# Varying a minibinder against guanylate kinase

Our target is guanylate kinase from Nitrosomonas europaea.

Here is its sequence: MSCLFVISAPSGAGKTSVIRTLLQTDINLTLSISYTTRPPRRDEKNGHDYFFVDHATFKDMQARGEFLESAEVHGNLYGTSRKWIEETMAAEQDVLLEIDCQGAQQIRTVYPQAASIFILPPSMEALKQRLEQRGQDENKVIERRLAAARSEISHVNRFDYVVVNHELETAARDVASIVQAERLKTIRQLVRQRSLIAEFS

And here is our starting binder: SEELEDAMFDFLEHQARILSRLYKPHPDDKDAQRVKAMFEELFDFYDEAVERGMTKEDVEKFFERFDEFFEEHVKLQEKLQ

This is the structural model for those sequences.
């Protein structure tokens, strides 16, 4: 029985780097890619950043019940494919979903067995310093990222796991430990080890 | 710069997805309707500024309007949760 993992973090906490490291080392874990009707920006690539589809295609998918969640933003639609997630899990792959805190709660409503992971920066000062590394010209952006981070962190108590990103490699190992622990739960091992368990009957 | 415009868009997109998910179950809530309208005006301002070539004054106005929106957005999140 496959696992669904939901990961949230404030901007600048290192979530993207942790996810990249995890996916490079875990061949049974696959990232869910969101759908959108907005056009690709700059260097965005279909199937990597988003699945870029037109409105008609998105609406057809929505009418067929193919989205686990969807949002409308300034005339553009965004969605997480329920169909893709279920097909991937049926093919014995575990699924990782990167989403904001509100989306994480919605996913947990539909999939109560999903494991939710929040990645914290080690302090607000460390987060500020990480955001400031790019230079002074973005001070207004940095202050708004910090305000958004405070808002997102206020929801941390709703997550099953919290990982503090003091250092990338350690944080990635902590997340990998959570993934492995979830795989070892009885509900999943009864399926995976059914032949072995049957031997003892 | 293109880097700043991308950062501004990332802010808009991130907050908009949160707004949509939070308020979708409450289509008749008057505060939610108002906050959504504030956001749409902010996004319109961003689109127009990008199209004509964003100036330093446009960036300042964008963040002033974003701060007004974000304060209301946080209040509404507390109300609806």

Every structure and binding outcome we discuss is a computed prediction, not a measurement.

## 1. Lys24 and Asp67

The modeled complex suggests that arginine in place of the binder's Lys24, together with threonine in place of Asp67, loosens binding relative to the starting design, our baseline. There, Lys24 on helix 1 only brushes target Ser70, while Asp67 on helix 3 forms a salt bridge with target Arg144. Losing that charge pair may matter, but this candidate has no reliable pose, and we cannot separate its mutations. We keep neither.

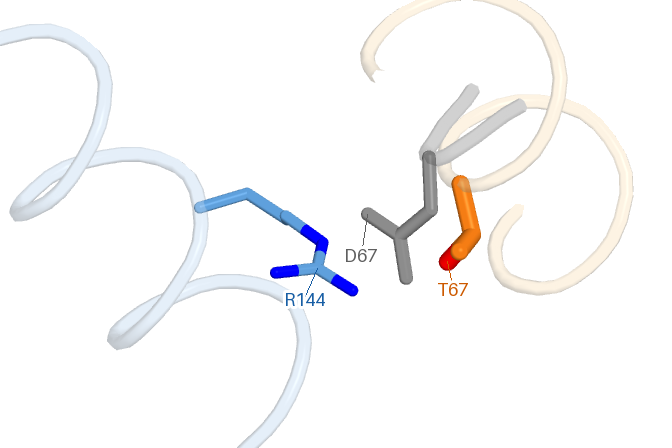
Threonine (orange) in place of binder Asp67 (gray), with target Arg144 in blue. In every panel, a dashed line is a polar contact in that particular model; the text counts only contacts that most of the models share.

## 2. Phe70

With methionine in place of Phe70 on binder helix 3, predicted affinity roughly matches the baseline. The ring rests against target Ala147 and Ala148, whereas methionine finds no lasting partner. That contact seems to contribute little here. With nothing gained, Phe70 stays.

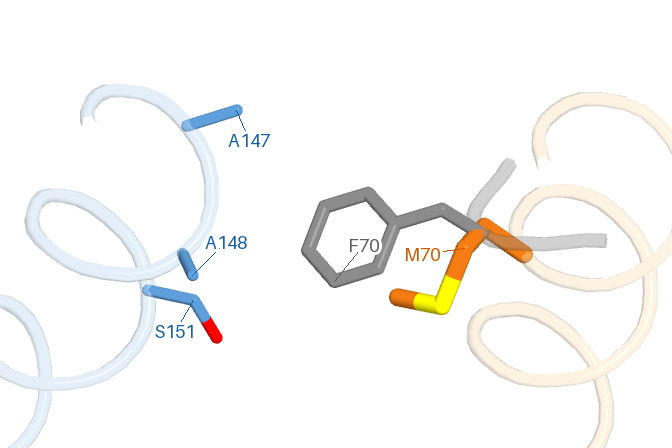
Methionine in place of binder Phe70, with target Ala147, Ala148 and Ser151.

## 3. Glu13

With arginine in place of Glu13 on binder helix 1, predicted binding trails far behind the baseline. Consider what the glutamate does: it pairs with target Arg38, hydrogen bonds to target Tyr50 and Tyr78, and lies against the latter. Arginine gives no dependable pose, plausibly because it brings positive charge to a site that suits a carboxylate. We keep Glu13.

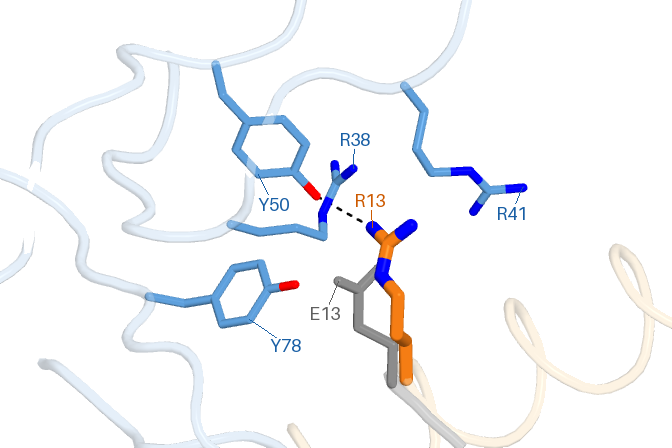
Arginine in place of binder Glu13, with target Arg38, Arg41, Tyr50 and Tyr78.

## 4. Glu13 again

Taken alone, glutamine in place of the binder's Glu13 may well weaken binding, according to the prediction. Glutamine has nearly glutamate's shape and can hydrogen bond, but it cannot form the salt bridge with target Arg38. Again we have no trustworthy pose to inspect. Together, these two candidates suggest that the negative charge itself matters, and Glu13 remains.

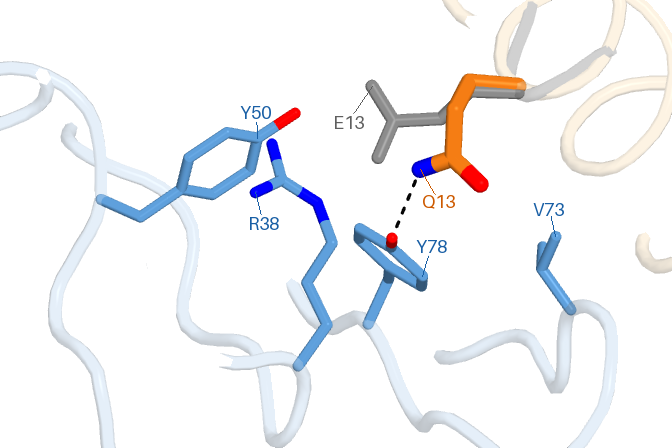
Glutamine in place of binder Glu13, with target Arg38, Tyr50, Val73 and Tyr78.

## 5. Phe11

According to the structural model, leucine in place of Phe11 on binder helix 1 increases binding. Phenylalanine leans on target Arg145; leucine reaches Val141 and Arg144 as well. Perhaps the smaller, branched side chain fits better among the valine and the arginines' hydrocarbon stems.

Elsewhere, binder Leu4 and Gln81 meet target Glu138 and Arg158, respectively, and binder Arg17 trades a salt bridge with target Glu69 for a hydrogen bond to target Tyr50. This becomes our baseline.

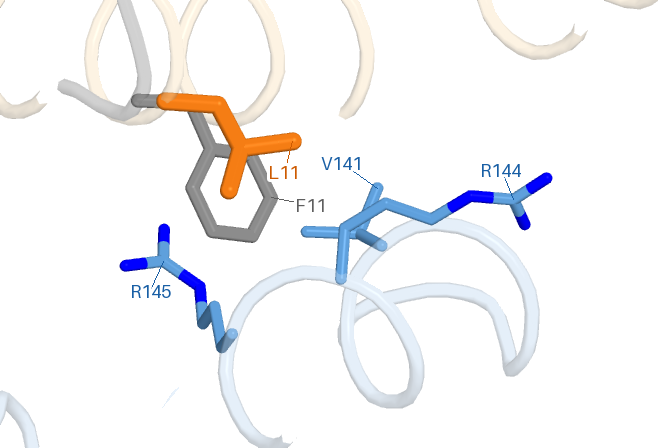
Leucine in place of binder Phe11, with target Val141, Arg144 and Arg145.

## 6. Asp67 and Val74

Isoleucine in place of Asp67, with leucine in place of Val74, both on binder helix 3, is predicted to hurt binding badly. Isoleucine touches target Val141 and Arg144 but gives up the salt bridge, while position 74 hardly reaches the target either way. Contacts also shift elsewhere, with binder Ala7 and Leu11 losing target Val141.

Both candidates lacking Asp67 fare worse, which hints that its charge matters, though neither isolates it. The baseline stands.

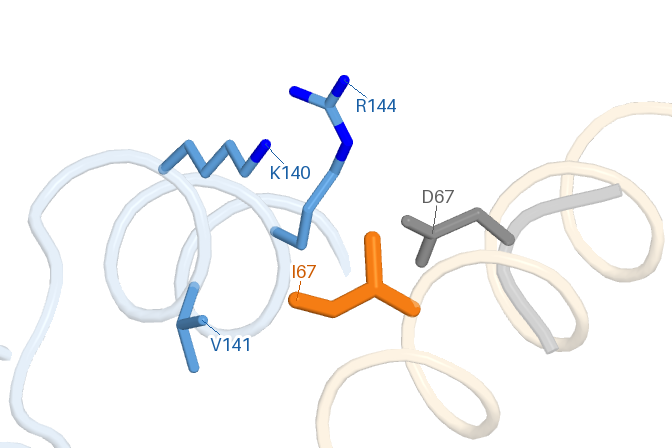
Isoleucine in place of binder Asp67, with target Lys140, Val141 and Arg144.

## 7. Asp6

The modeled complex suggests that glutamate in place of Asp6 on binder helix 1 leaves binding essentially unchanged. The backbone hydrogen bond with target Arg41 persists, while the salt bridge moves from Arg41 to neighboring Arg42, which the longer side chain also lies against. It looks like an even exchange, and we retain Asp6.

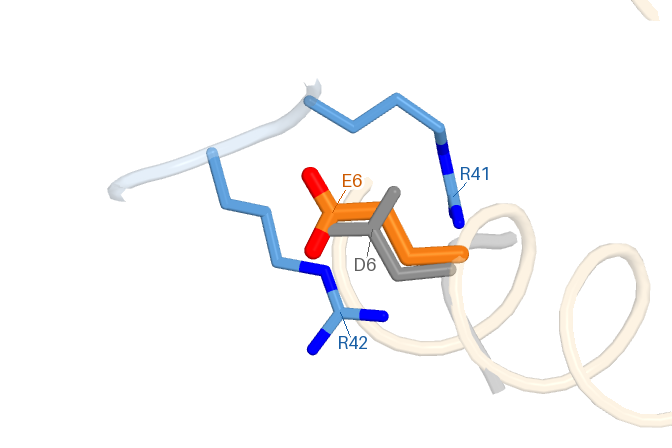
Glutamate in place of binder Asp6, with target Arg41 and Arg42.

## 8. Ile18 and Phe66

Put alanine in place of Ile18 and aspartate in place of Phe66 on the binder, and predicted affinity falls far below the baseline. Ile18 on helix 1 sits against target Asp100, and Phe66 on helix 3 against target Arg144. Removing so much hydrophobic bulk could undermine the interface or the binder's own fold. Without a credible pose we cannot tell, nor can we blame one mutation. We discard both.

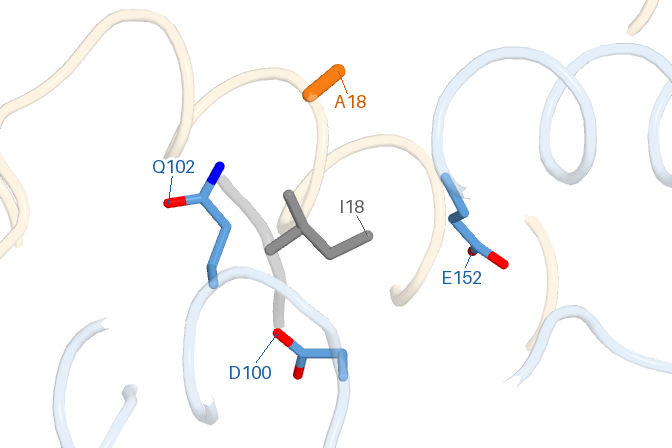
Alanine in place of binder Ile18, overlaid on the earlier design's pose, with target Asp100, Gln102 and Glu152.

## 9. Asp10

With tyrosine in place of Asp10 on binder helix 1, computed binding resembles the baseline. Aspartate forms salt bridges with target Arg41 and Arg145; tyrosine instead rests on Arg41. The ring's contact may compensate, or these charge pairs may be worth little against competing water. Asp10 stays.

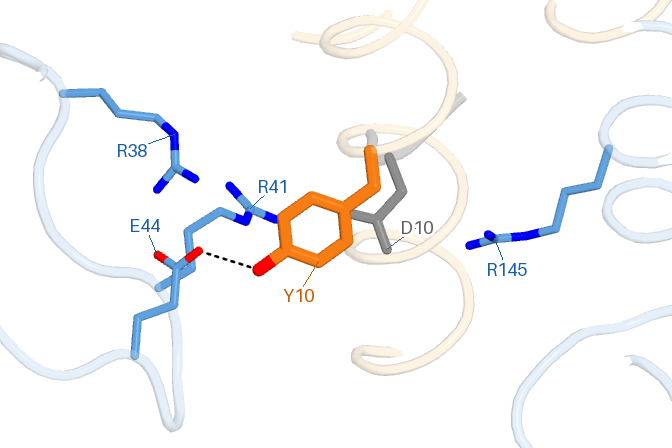
Tyrosine in place of binder Asp10, with target Arg38, Arg41, Glu44 and Arg145.

## 10. Phe9

Taken alone, tyrosine in place of Phe9 on binder helix 1 may well tighten binding, the model predicts. Both rings lie against target Arg38 and Arg41, so the local contacts don't explain the gain. Elsewhere, binder Asp10 adds a salt bridge with target Arg42, and binder Gln81 loses a hydrogen bond to target His155. We carry Tyr9 forward.

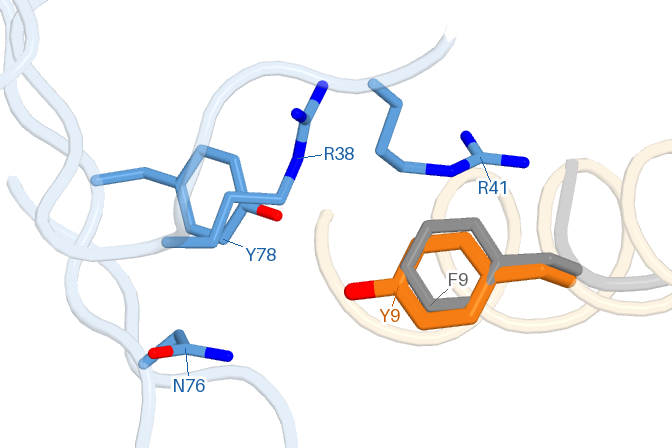
Tyrosine in place of binder Phe9, with target Arg38, Arg41, Asn76 and Tyr78.

## 11. Gln15

According to the structural model, methionine in place of Gln15 on binder helix 1 decreases binding. Either side chain merely grazes target Ala148, and binder Gln77 even gains a hydrogen bond to target Ser151. The contacts leave this loss unexplained. We keep Gln15.

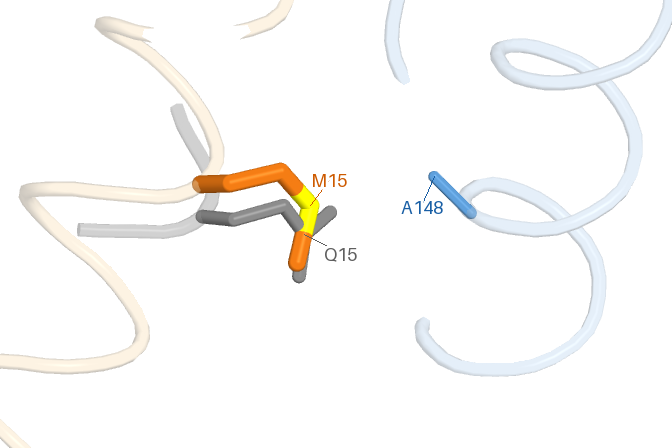
Methionine in place of binder Gln15, with target Ala148.

## 12. Phe63

Tyrosine in place of Phe63 on binder helix 3 is expected to hurt binding severely. Phenylalanine nestles against target Lys140, Val141 and Arg144, while the tyrosine candidate cannot be placed reliably. Perhaps the hydroxyl lacks room or a hydrogen-bonding partner. Notice that the same substitution is favored at position 9, so surroundings matter. Phe63 stays.

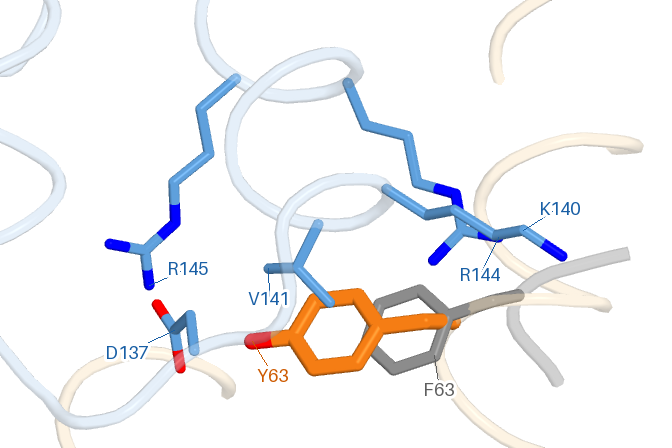
Tyrosine in place of binder Phe63, with target Lys140, Val141 and Arg144.

## 13. His14 and Ala16

The modeled complex suggests that glutamate in place of His14, with glycine in place of Ala16, both on binder helix 1, tightens binding. Histidine hydrogen bonds to target Glu152, whereas glutamate only skims target Ser11 and Ala148. Alanine sits against target Val73, which glycine scarcely reaches.

The benefit may therefore arise nearby: binder Glu13 gains a salt bridge with target Arg41, and binder Ser20 and Arg21 settle against target Glu72 and Gln106, although binder Arg17 loses its bond to target Tyr50. We cannot credit either mutation alone, and both join the baseline.

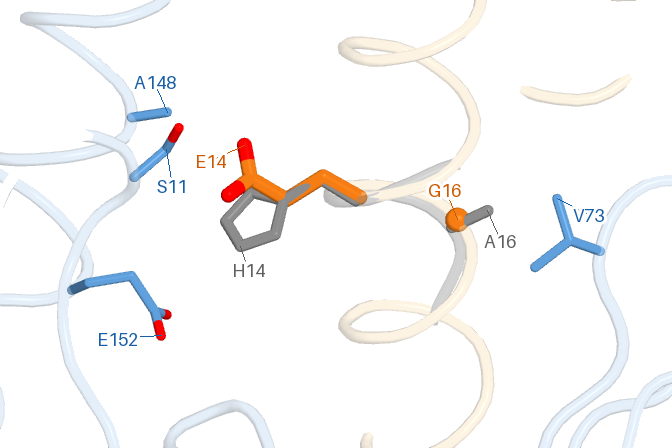
Glutamate in place of binder His14 and glycine in place of Ala16, with target Ser11, Val73, Ala148 and Glu152.

## 14. Arg17

With leucine in place of Arg17 on binder helix 1, predicted affinity rises above the baseline. By now, arginine lies against target Val73 and Tyr78 with no salt bridge or hydrogen bond to the target. Leucine keeps those neighbors, probably without the cost of partly burying a charge. Some contacts lapse, including binder Glu13's bridge to target Arg41, yet Leu17 goes forward.

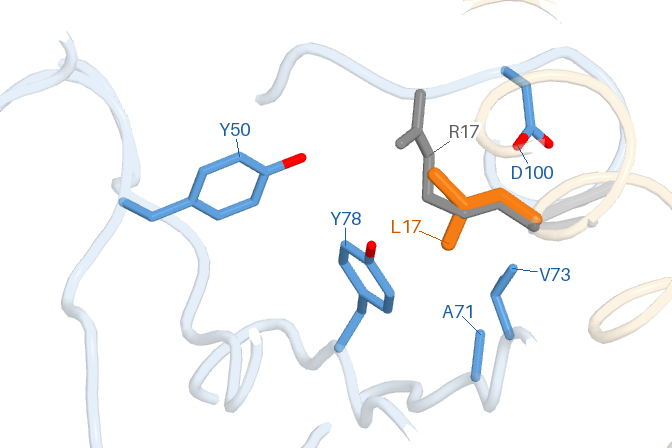
Leucine in place of binder Arg17, with target Tyr50, Ala71, Val73, Tyr78 and Asp100.

## 15. Gln77

With threonine in place of Gln77 on binder helix 3, modeled binding resembles the baseline. Glutamine hydrogen bonds to target His155, while the shorter threonine just brushes target Gln102 and His155. That bond appears dispensable, but the baseline keeps Gln77.

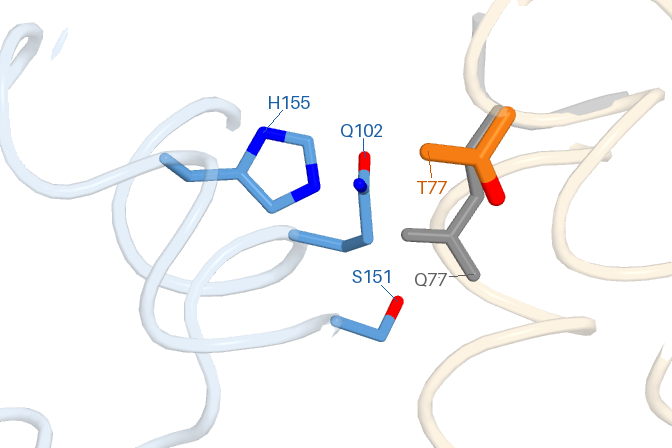
Threonine in place of binder Gln77, with target Gln102, Ser151 and His155.

## What this target wants

Our best design is candidate 14, carrying Tyr9, Leu11, Glu14, Gly16 and Leu17. It is predicted to bind far better than the start, with a confidently modeled interface.

Here is its sequence: SEELEDAMYDLLEEQGLILSRLYKPHPDDKDAQRVKAMFEELFDFYDEAVERGMTKEDVEKFFERFDEFFEEHVKLQEKLQ

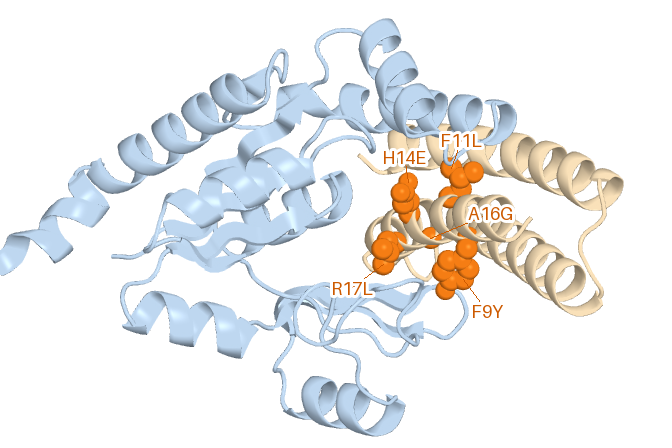
The whole final complex, with the target pale blue, the binder pale orange and side chains that differ from the start as orange spheres.

On binder helix 1, the predictions favor glutamate at 13, facing target Arg38 and Tyr78, and tyrosine at 9, beside target Arg41. They favor leucine at 11, against target Arg144, and at 17, against target Val73 and Tyr78. Binder Glu14 and Gly16 are supported only as a pair, with Glu14 bridging to target Arg145 in the final model. Binder Arg21 pairs with target Glu69 and Asp100, but remains untested.

On binder helix 3, they favor phenylalanine at 63, against target Lys140, Val141 and Arg144. Paired mutations argue more tentatively for keeping the binder's Asp67 and its hydrophobic bulk at 66 and 18. Binder positions 6, 10, 70 and 77 each tolerate the one alternative tried.

What should we avoid? The predictions disfavor neutralizing or reversing the binder's charge at 13, putting methionine at 15, and adding a hydroxyl to the ring at 63.